# Designing a Minibinder Against a Fusibacter DUF1934 Domain-Containing Protein

Target, DUF1934 domain-containing protein from Fusibacter: MNEILIKVSSKITNGLGETEEMTLYANAQAQIKEGSQYLIYEESEITGMEGTKTMLKYDGIHLSIKRFGNVSSNLRISLNETHENHYRTPYGVFTMITKGNLIRWQEVPLEIDIDYDLDILGNNDKTHISIEIRENQ

Starting minibinder, 90 residues: MSEKDKKILEYLENVVNNIVREMEAKGQEEEAEKVKEEAKKAKTLLELAKVALDYLEKAKDYFPDKRFYVILLLNLRTEIKKLEEEEAAQ

Backbone model:
Amino acid sequence: MNEILIKVSSKITNGLGETEEMTLYANAQAQIKEGSQYLIYEESEITGMEGTKTMLKYDGIHLSIKRFGNVSSNLRISLNETHENHYRTPYGVFTMITKGNLIRWQEVPLEIDIDYDLDILGNNDKTHISIEIRENQ
Amino acid sequence: MSEKDKKILEYLENVVNNIVREMEAKGQEEEAEKVKEEAKKAKTLLELAKVALDYLEKAKDYFPDKRFYVILLLNLRTEIKKLEEEEAAQ
């Protein structure tokens, strides 16, 4: 695995146009294995999840975003398809529907762009999420 | 109650329950009881959504997953706006 410095930029926008942004700098490990692209990095206090590791996996069709640690989750995203996902807390389960709008994963230099809609409990109230990952030079 | 309304209710109940449980985990039992009492008084989805928003904003520091907190907050604001528009159209 190659260790690289990355900048992860997240933008969350609701149906009213209200936007929140988060930026994380991390050491990441990138790997290609069995036809899939992987990126693993540790979350920080910026996201409240210090000690949690995030893994992105892309096989050219499905992107998964998995978190391992004090917070555990798995989101599945693919272009123009909906996926039902369950976000589990100690206190309950939220049903989340994803629909991918853009998935782009370039290896050299590392550039990842993910754009998807997220709907909690399957209604017309969609949150738009974009994630941009770049090597921090 | 419509299938749409059942899903909204389920979402709002999950939000309220997470707020209550996070407060209890942090030793804020009196405030958690206030949330439960206010939620019980709600007679409409809009009333319940407003209770959820008020207490979600107050519970910001109790949520360990800040990304998830932001998603809930932004989604709840949109839901309230939609419910307000629906009541105004009746």

Nothing here was measured in a lab: the structures are computed, and so is the verdict on whether each swap helps or hurts.

## Helix 4 across the target's strands

Problem: Should I expect Lys66Phe, at the start of the binder's helix 4, to leave predicted binding to the target intact, or change it?

Solution: Leave it intact, by prediction. The template, meaning the best design so far, keeps Lys66. That lysine lies against the target's Thr47 and Gly48, and its backbone pairs with the backbone of Thr47. Phe66 keeps the pairing and the Thr47 contact, and trades Gly48 for Met22. One greasy contact replacing another modest one probably explains the even result.

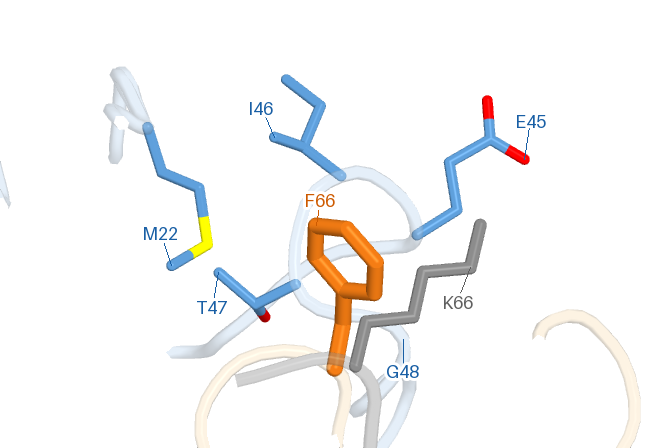
Lys66Phe beside the target's Met22, Thr47 and Gly48, with the old side chain in gray, the new one in orange and the target's residues in blue. These views use one predicted model apiece and draw its polar contacts as dashes; the text goes by what most predictions agree on, which may be fewer bonds.

Problem: Would you be able to tell me whether Leu74Asp, midway along helix 4, damages the modelled interface?

Solution: Yes, predicted binding likely suffers, and by a large margin. In the template, Leu74 nestles against the target's Ile12, Asn14 and Glu20, while its backbone hydrogen-bonds to Asn14. Asp74 keeps only the contact with Asn14. Nearby, the binder's Ile71 loses Ile12 and Thr78 loses its hydrogen bond to Asn14. The likely reason is that a charged side chain is a poor partner for greasy Ile12, so the template keeps leucine.

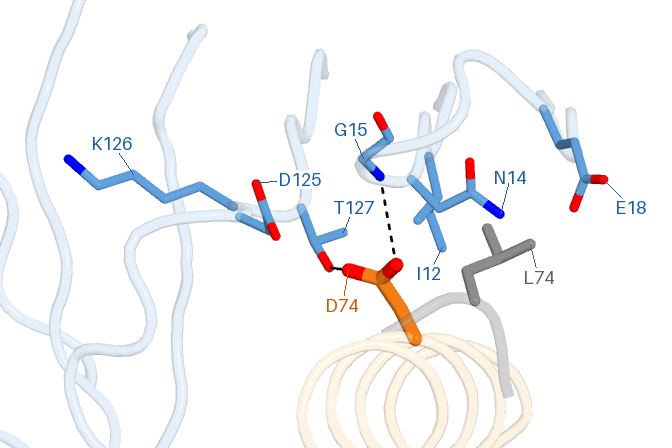
Leu74Asp near the target's Ile12, Asn14 and Glu18.

Problem: Any predicted binding benefit from Lys66Glu, which reverses the charge at the start of helix 4?

Solution: None. It's a liability, according to the prediction, and Lys66 stays. Glu66 gives up Thr47 and Gly48, including the backbone pairing, and rests on the target's Met22 instead. Some contacts appear elsewhere: the binder's Asp65 forms a salt bridge with the target's Arg67, and the binder's Arg67 hydrogen-bonds to Ser10. They don't rescue the variant. Negative charge may be unwelcome here because the target's own Glu43 is close by, held by the binder's Arg67 in the template.

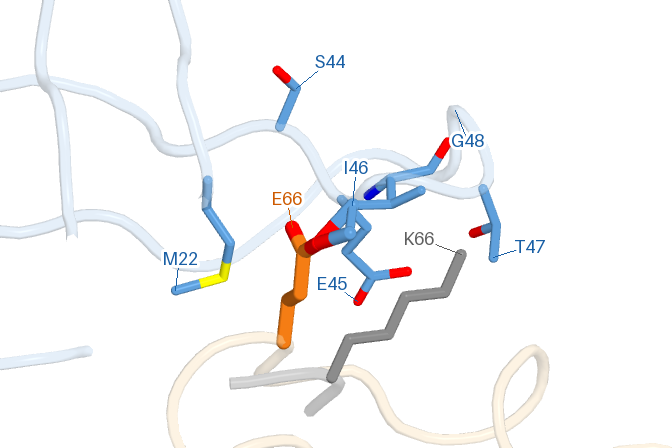
Lys66Glu beside the target's Met22, Thr47 and Gly48.

Problem: Is predicted binding to the target worse or better with Leu74Val, a smaller greasy side chain at the helix 4 midpoint?

Solution: Worse, though not as severely as with aspartate at the same position. Val74 keeps the backbone hydrogen bond to the target's Asn14 and still touches that residue, but it no longer reaches Ile12 or Glu20. Thr78 also loses its hydrogen bond to Asn14. Valine is greasy enough but shorter than leucine, so lost reach is the likely problem. Leu74 remains in the template.

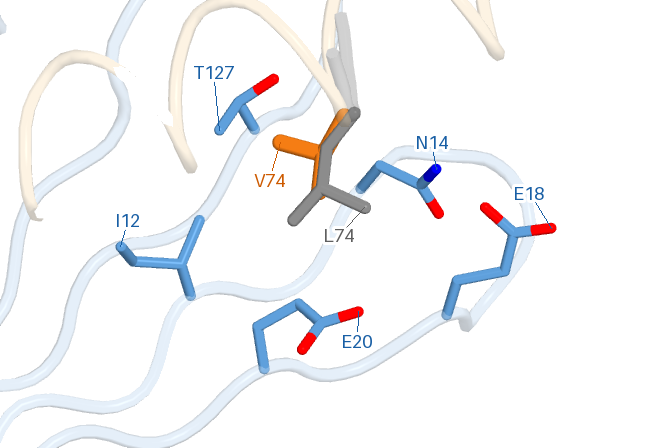
Leu74Val near the target's Ile12, Asn14 and Glu20.

Problem: Should I expect Leu72Asp, on the side of helix 4 that meets Phe94, to leave predicted binding intact, or change it?

Solution: Change it, for the worse, and the predicted drop is large. Leu72 sits against the target's Phe94, whereas Asp72 settles on nothing in the target. The damage spreads to helix 1, where Asn14 loses its hydrogen bond to the backbone of Val93 and Val15 loses Phe94. Putting a charge beside an aromatic, greasy surface is the likely cause. The template keeps leucine.

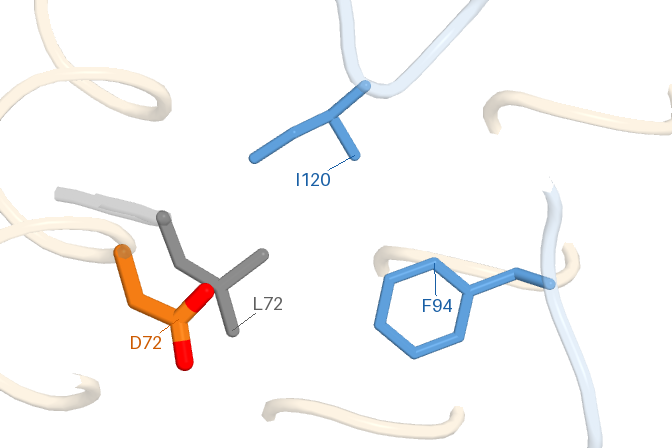
Leu72Asp near the target's Phe94 and Ile120.

Problem: Would you be able to tell me whether Lys81Trp, further along helix 4, damages the modelled interface?

Solution: No, predicted binding likely holds at the template's level. Lys81 lies against the target's Leu16, and so does Trp81. The much larger ring finds no additional partner, which probably explains why it brings no gain. Elsewhere, Ile71 picks up Ile129 while the binder's Arg67 loses Thr47. Lys81 stays.

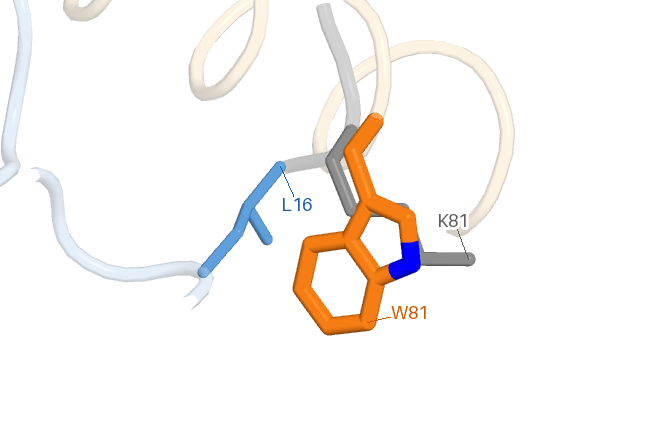
Lys81Trp against the target's Leu16.

## Helix 1 along its length

Problem: Any predicted binding benefit from Ile8Ser, near the start of helix 1?

Solution: No benefit, no harm is predicted. Ile8 only grazes the target's Asn123, and Ser8 has no lasting contact at all, so little is lost at the position itself. More puzzling, Tyr11 and Val15 both lose Phe94 in this model, and Asn17 loses its hydrogen bond to the backbone of Tyr91. The contacts don't explain why those losses cost nothing. The template keeps Ile8.

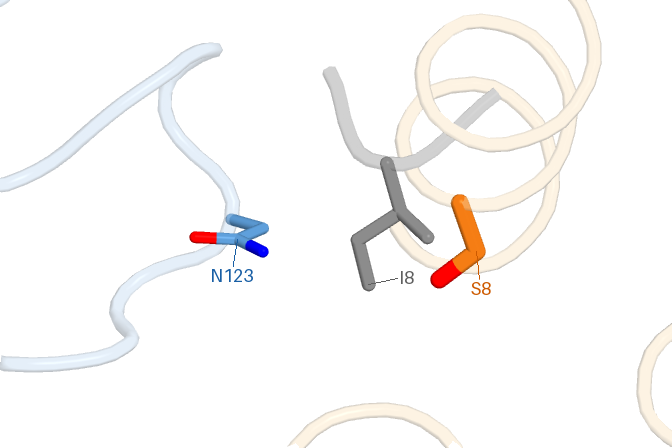
Ile8Ser near the target's Asn123.

Problem: Is predicted binding worse or better with Asn18His, in the middle of helix 1?

Solution: Neither; it is predicted to be unchanged. Asn18 hydrogen-bonds to the target's Thr89 and leans on Phe94. His18 drops both of those interactions but lies against Thr89 and Tyr91. Its ring can make broad contact with its neighbors, which may offset the missing hydrogen bond. Asn18 remains in the template.

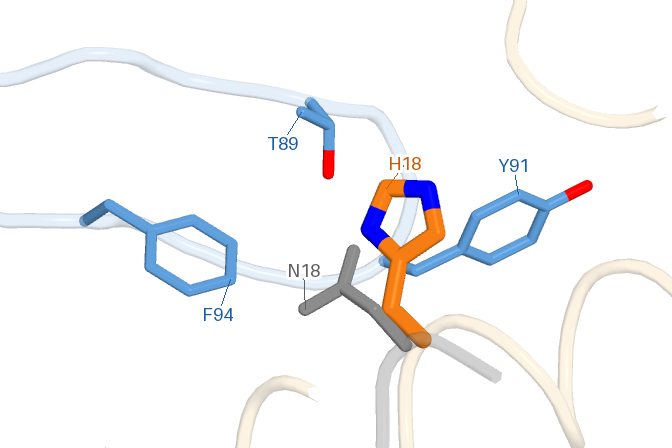
Asn18His among the target's Thr89, Tyr91 and Phe94.

Problem: Should I expect Asn18Leu, a purely greasy side chain at the same spot, to leave predicted binding intact, or change it?

Solution: Leave it intact, the model suggests. Leu18 keeps the contact with the target's Phe94 but cannot hydrogen-bond to Thr89 through its side chain. Asn17 also loses its bond to the backbone of Tyr91. As histidine did without the Thr89 bond too, that bond probably contributes little by itself. The template still carries Asn18.

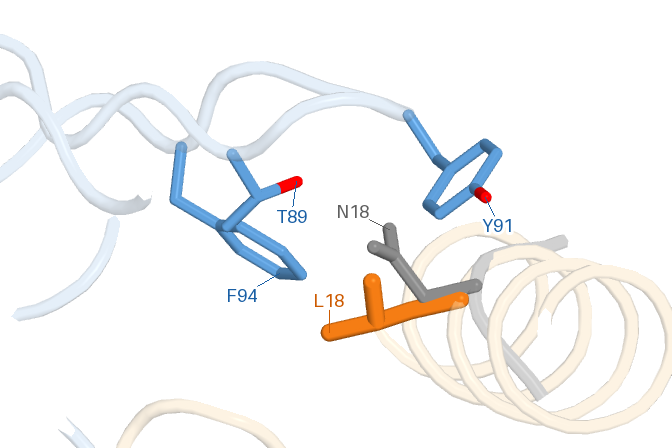
Asn18Leu among the target's Thr89, Tyr91 and Phe94.

Problem: Would you be able to tell me whether Lys7Gln, near the start of helix 1, damages the modelled interface?

Solution: No, predicted binding likely holds. Lys7 brushes the target's Leu121 and Gly122, and Gln7 does the same, with no other contact changing. The swap removes a positive charge, but the charge has no acidic partner here, so its loss probably matters little. Lys7 stays.

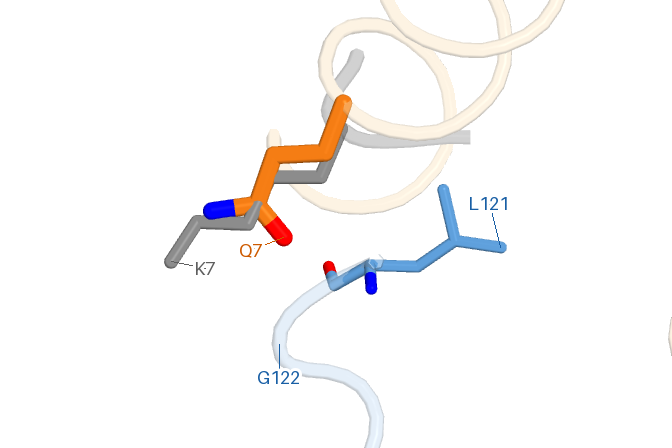
Lys7Gln beside the target's Leu121 and Gly122.

## Helix 4 beside Asp125

Problem: Any predicted binding benefit from Glu79Gln, where helix 4 passes the target's Asp125?

Solution: Yes, a predicted benefit, and a plain one. In the template, Glu79 places its negative charge close to that of Asp125. Gln79 hydrogen-bonds to both Asp125 and Asn123 and also lies against Leu121. Removing the repulsion while keeping a polar side chain is the likely reason. Ile71 gains Ile129 as well. Gln79 is carried forward, and every following variant includes it.

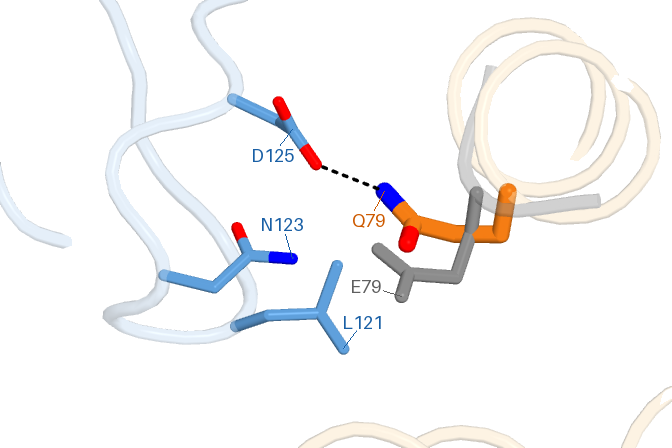
Glu79Gln near the target's Leu121, Asn123 and Asp125.

## Helix 1 and the loop before helix 4

Problem: Is predicted binding worse or better with Arg21Tyr, on the stretch of helix 1 that meets Tyr91?

Solution: Neither; it is predicted to be unchanged from the new template. Arg21 lies against the target's Tyr91, and Tyr21 keeps that contact while adding Pro90. Around it, Glu22 loses Tyr91, Asn18 exchanges Phe94 for Thr89, and Asn17 loses its hydrogen bond to the backbone of Tyr91. The local gain is probably offset by these losses. The template keeps Arg21.

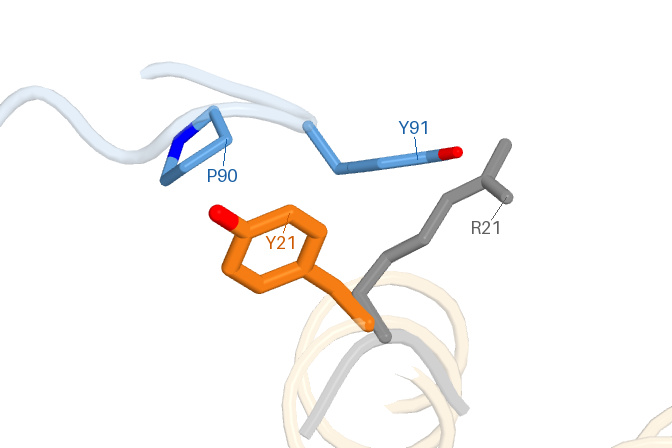
Arg21Tyr against the target's Pro90 and Tyr91.

Problem: Should I expect Pro64Thr, in the loop leading into helix 4, to leave predicted binding intact, or change it?

Solution: Leave it intact, by prediction. Pro64 skims the target's Thr47, Gly48 and Met49. Thr64 touches the same three just as lightly, plus Val71. With so little contact either way, the side chain here probably has small influence. Pro64 stays.

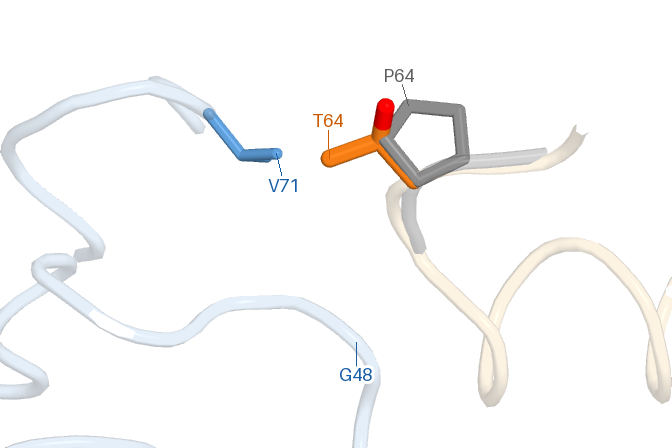
Pro64Thr near the target's Gly48 and Val71.

Problem: Would you be able to tell me whether Tyr11Gly, in the first half of helix 1, damages the modelled interface?

Solution: Yes, predicted binding likely suffers. Tyr11 covers the target's Phe94, Ile120 and Leu121, whereas Gly11 only grazes Leu121. Lys7 loses a hydrogen bond to the backbone of Gly122, and Gln79 loses Leu121. Leu72 and Asn75 shift onto Ile120 and Leu121, but they don't make up the difference. Glycine has no side chain to fill the space left by an aromatic ring, which is the likely reason for the drop. Tyr11 is retained.

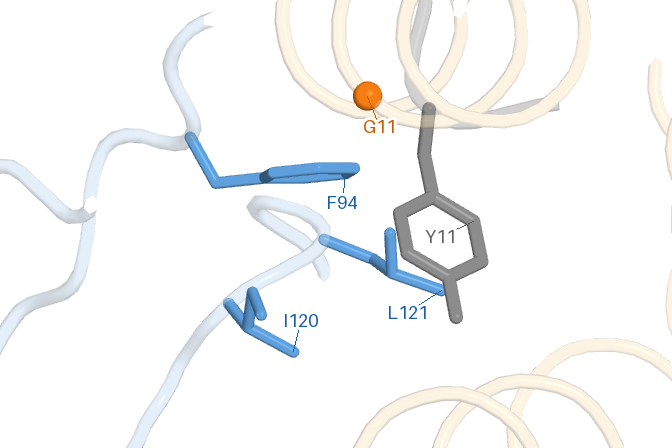
Tyr11Gly by the target's Phe94, Ile120 and Leu121.

## Helix 4 from end to end

Problem: Any predicted binding benefit from Arg77His, facing the target's Glu18?

Solution: None. It's a liability, by prediction. In the current template, Arg77 makes only slight contact with the target's Asn14, Leu16 and Glu18. His77 hydrogen-bonds to Glu18 and sits against it, which looks like an improvement. Elsewhere, though, Gln79 loses its bond to Asn123 and Lys82 loses Asp125. The contacts at position 77 don't explain the drop, and the distant losses may be only part of it. Arg77 stays.

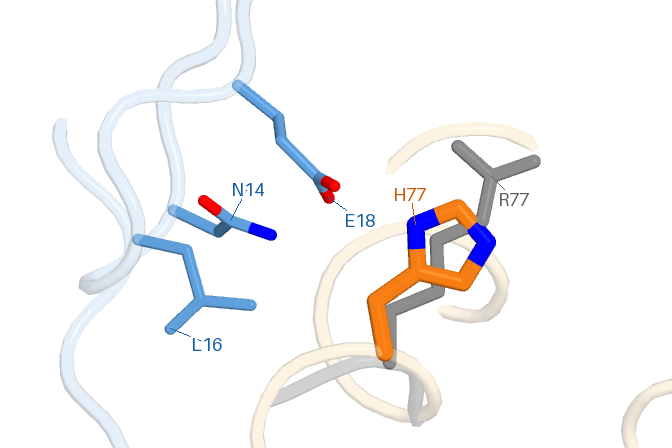
Arg77His near the target's Asn14, Leu16 and Glu18.

Problem: Is predicted binding worse or better with Lys66Gly, which removes the side chain at the start of helix 4?

Solution: Neither; the prediction is level with the template. Gly66 loses the backbone pairing with the target's Thr47 and only skims Met22 and Met49. In partial exchange, the binder's Asp65 forms a salt bridge with the target's Arg67, and the binder's Arg67 reaches Ser10 and Ile131. Those new contacts may compensate. Since phenylalanine was also neutral here, the lysine side chain doesn't seem essential, but it remains in the template.

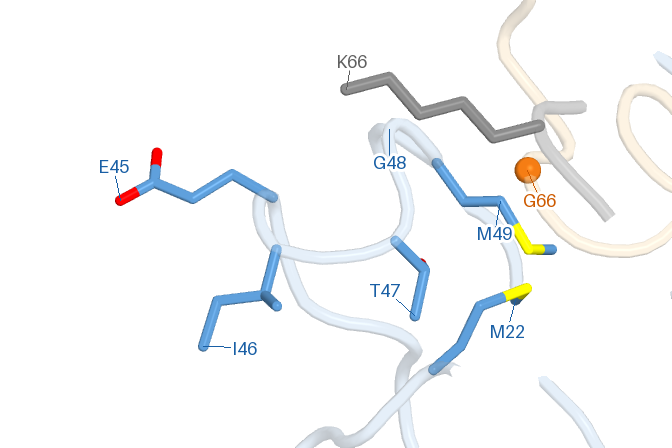
Lys66Gly beside the target's Met22, Thr47 and Met49.

Problem: Should I expect Arg67Tyr, one residue further into helix 4, to leave predicted binding intact, or change it?

Solution: Change it, for the better, and plainly so. The binder's Arg67 has a salt bridge with the target's Glu43, but it also sits close to the target's own Arg67, another positive charge. Tyr67 gives up the salt bridge and lies across Ser10, Met22, Thr47, Met49 and the target's Arg67. Broad aromatic contact without the repulsion probably outweighs the lost charge pair. Next door, Phe68 gains Thr89. Tyr67 joins Gln79 in the template.

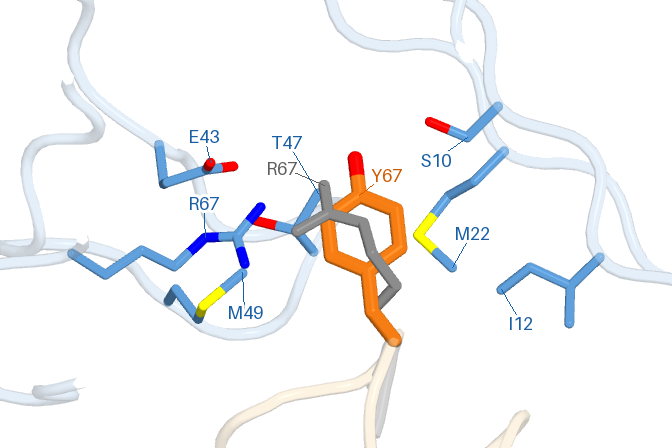
Arg67Tyr among the target's Ser10, Met22, Glu43, Thr47, Met49 and Arg67.

Problem: Would you be able to tell me whether Thr78Val, a close match in size on helix 4, damages the modelled interface?

Solution: No, predicted binding likely holds. Thr78 hydrogen-bonds to the target's Asn14 and touches Asp125. Val78 cannot make that bond through its side chain, but it rests on Asn14, Leu16 and Asp125. The extra greasy contact probably balances the missing bond. The template keeps Thr78.

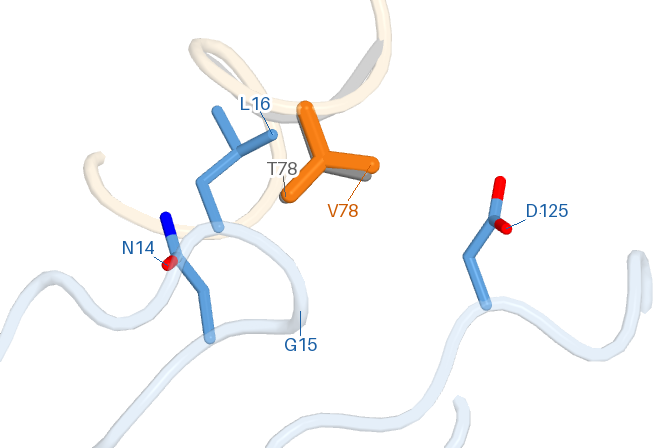
Thr78Val near the target's Asn14, Leu16 and Asp125.

## Helix 1 facing Val93 and Phe94

Problem: Any predicted binding benefit from Asn14Tyr, where helix 1 meets the target's Val93 and Phe94?

Solution: None. It's a liability, in the model's view. Asn14 hydrogen-bonds to the backbone of Val93 and sits against Phe94. Tyr14 keeps Phe94 and adds Thr89, but the Val93 bond is gone. Its neighbors suffer too: Asn17 loses its bond to the backbone of Tyr91, and Asn18 loses its bond to Thr89. The bulky ring probably disturbs a spot suited to a small polar side chain. Asn14 stays.

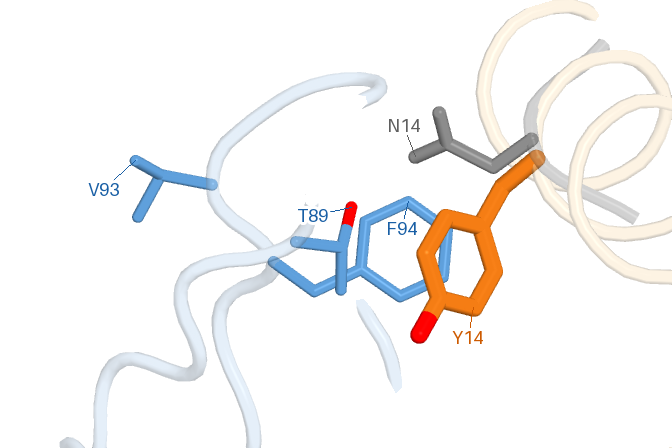
Asn14Tyr near the target's Thr89, Val93 and Phe94.

## The final design

The overall best is the template carrying Glu79Gln and Arg67Tyr. It is predicted to be far better than the starting design, with a confidently modelled interface.

Final design: MSEKDKKILEYLENVVNNIVREMEAKGQEEEAEKVKEEAKKAKTLLELAKVALDYLEKAKDYFPDKYFYVILLLNLRTQIKKLEEEEAAQ

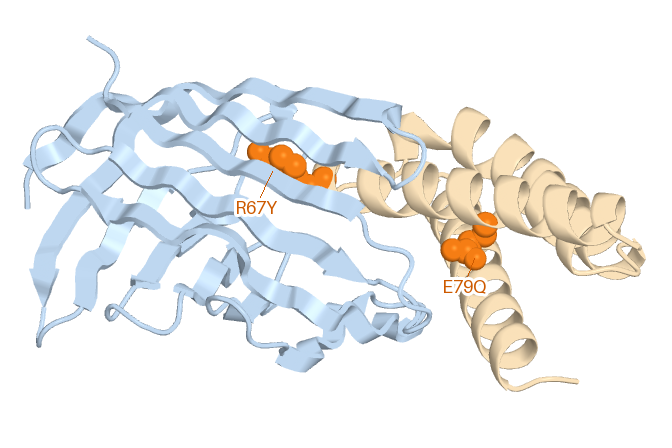
The whole complex, with the target in pale blue, the binder in pale orange, and the side chains that differ from the start, at positions 67 and 79, as orange spheres.

## What this target wants from a binder

The predictions favor a greasy core on helix 4. Position 74 wants leucine's full length against the target's Ile12, since both shorter valine and charged aspartate are predicted to hurt. Position 72 needs a greasy side chain against Phe94, and aspartate there should be avoided. Phe68, Val70 and Ile71 make similar contacts in the model, though no swap tested them.

On helix 1, position 11 favors a large aromatic over glycine, to cover Phe94, Ile120 and Leu121. Position 14 favors a small polar asparagine that reaches the backbone of Val93, and a bulky tyrosine is best avoided.

Charge needs care at the edges. Beside Asp125, position 79 favors neutral, polar glutamine over glutamate. Beside the target's Arg67, position 67 favors a broad aromatic such as tyrosine over arginine. Position 66 tolerates lysine, phenylalanine or glycine, but not glutamate. Position 77 favors arginine over histidine, for reasons the contacts leave unclear.

Positions 7, 8, 18, 21, 64, 78 and 81 accepted every swap tried with no predicted change. They look like places to adjust other properties, not to seek stronger predicted binding.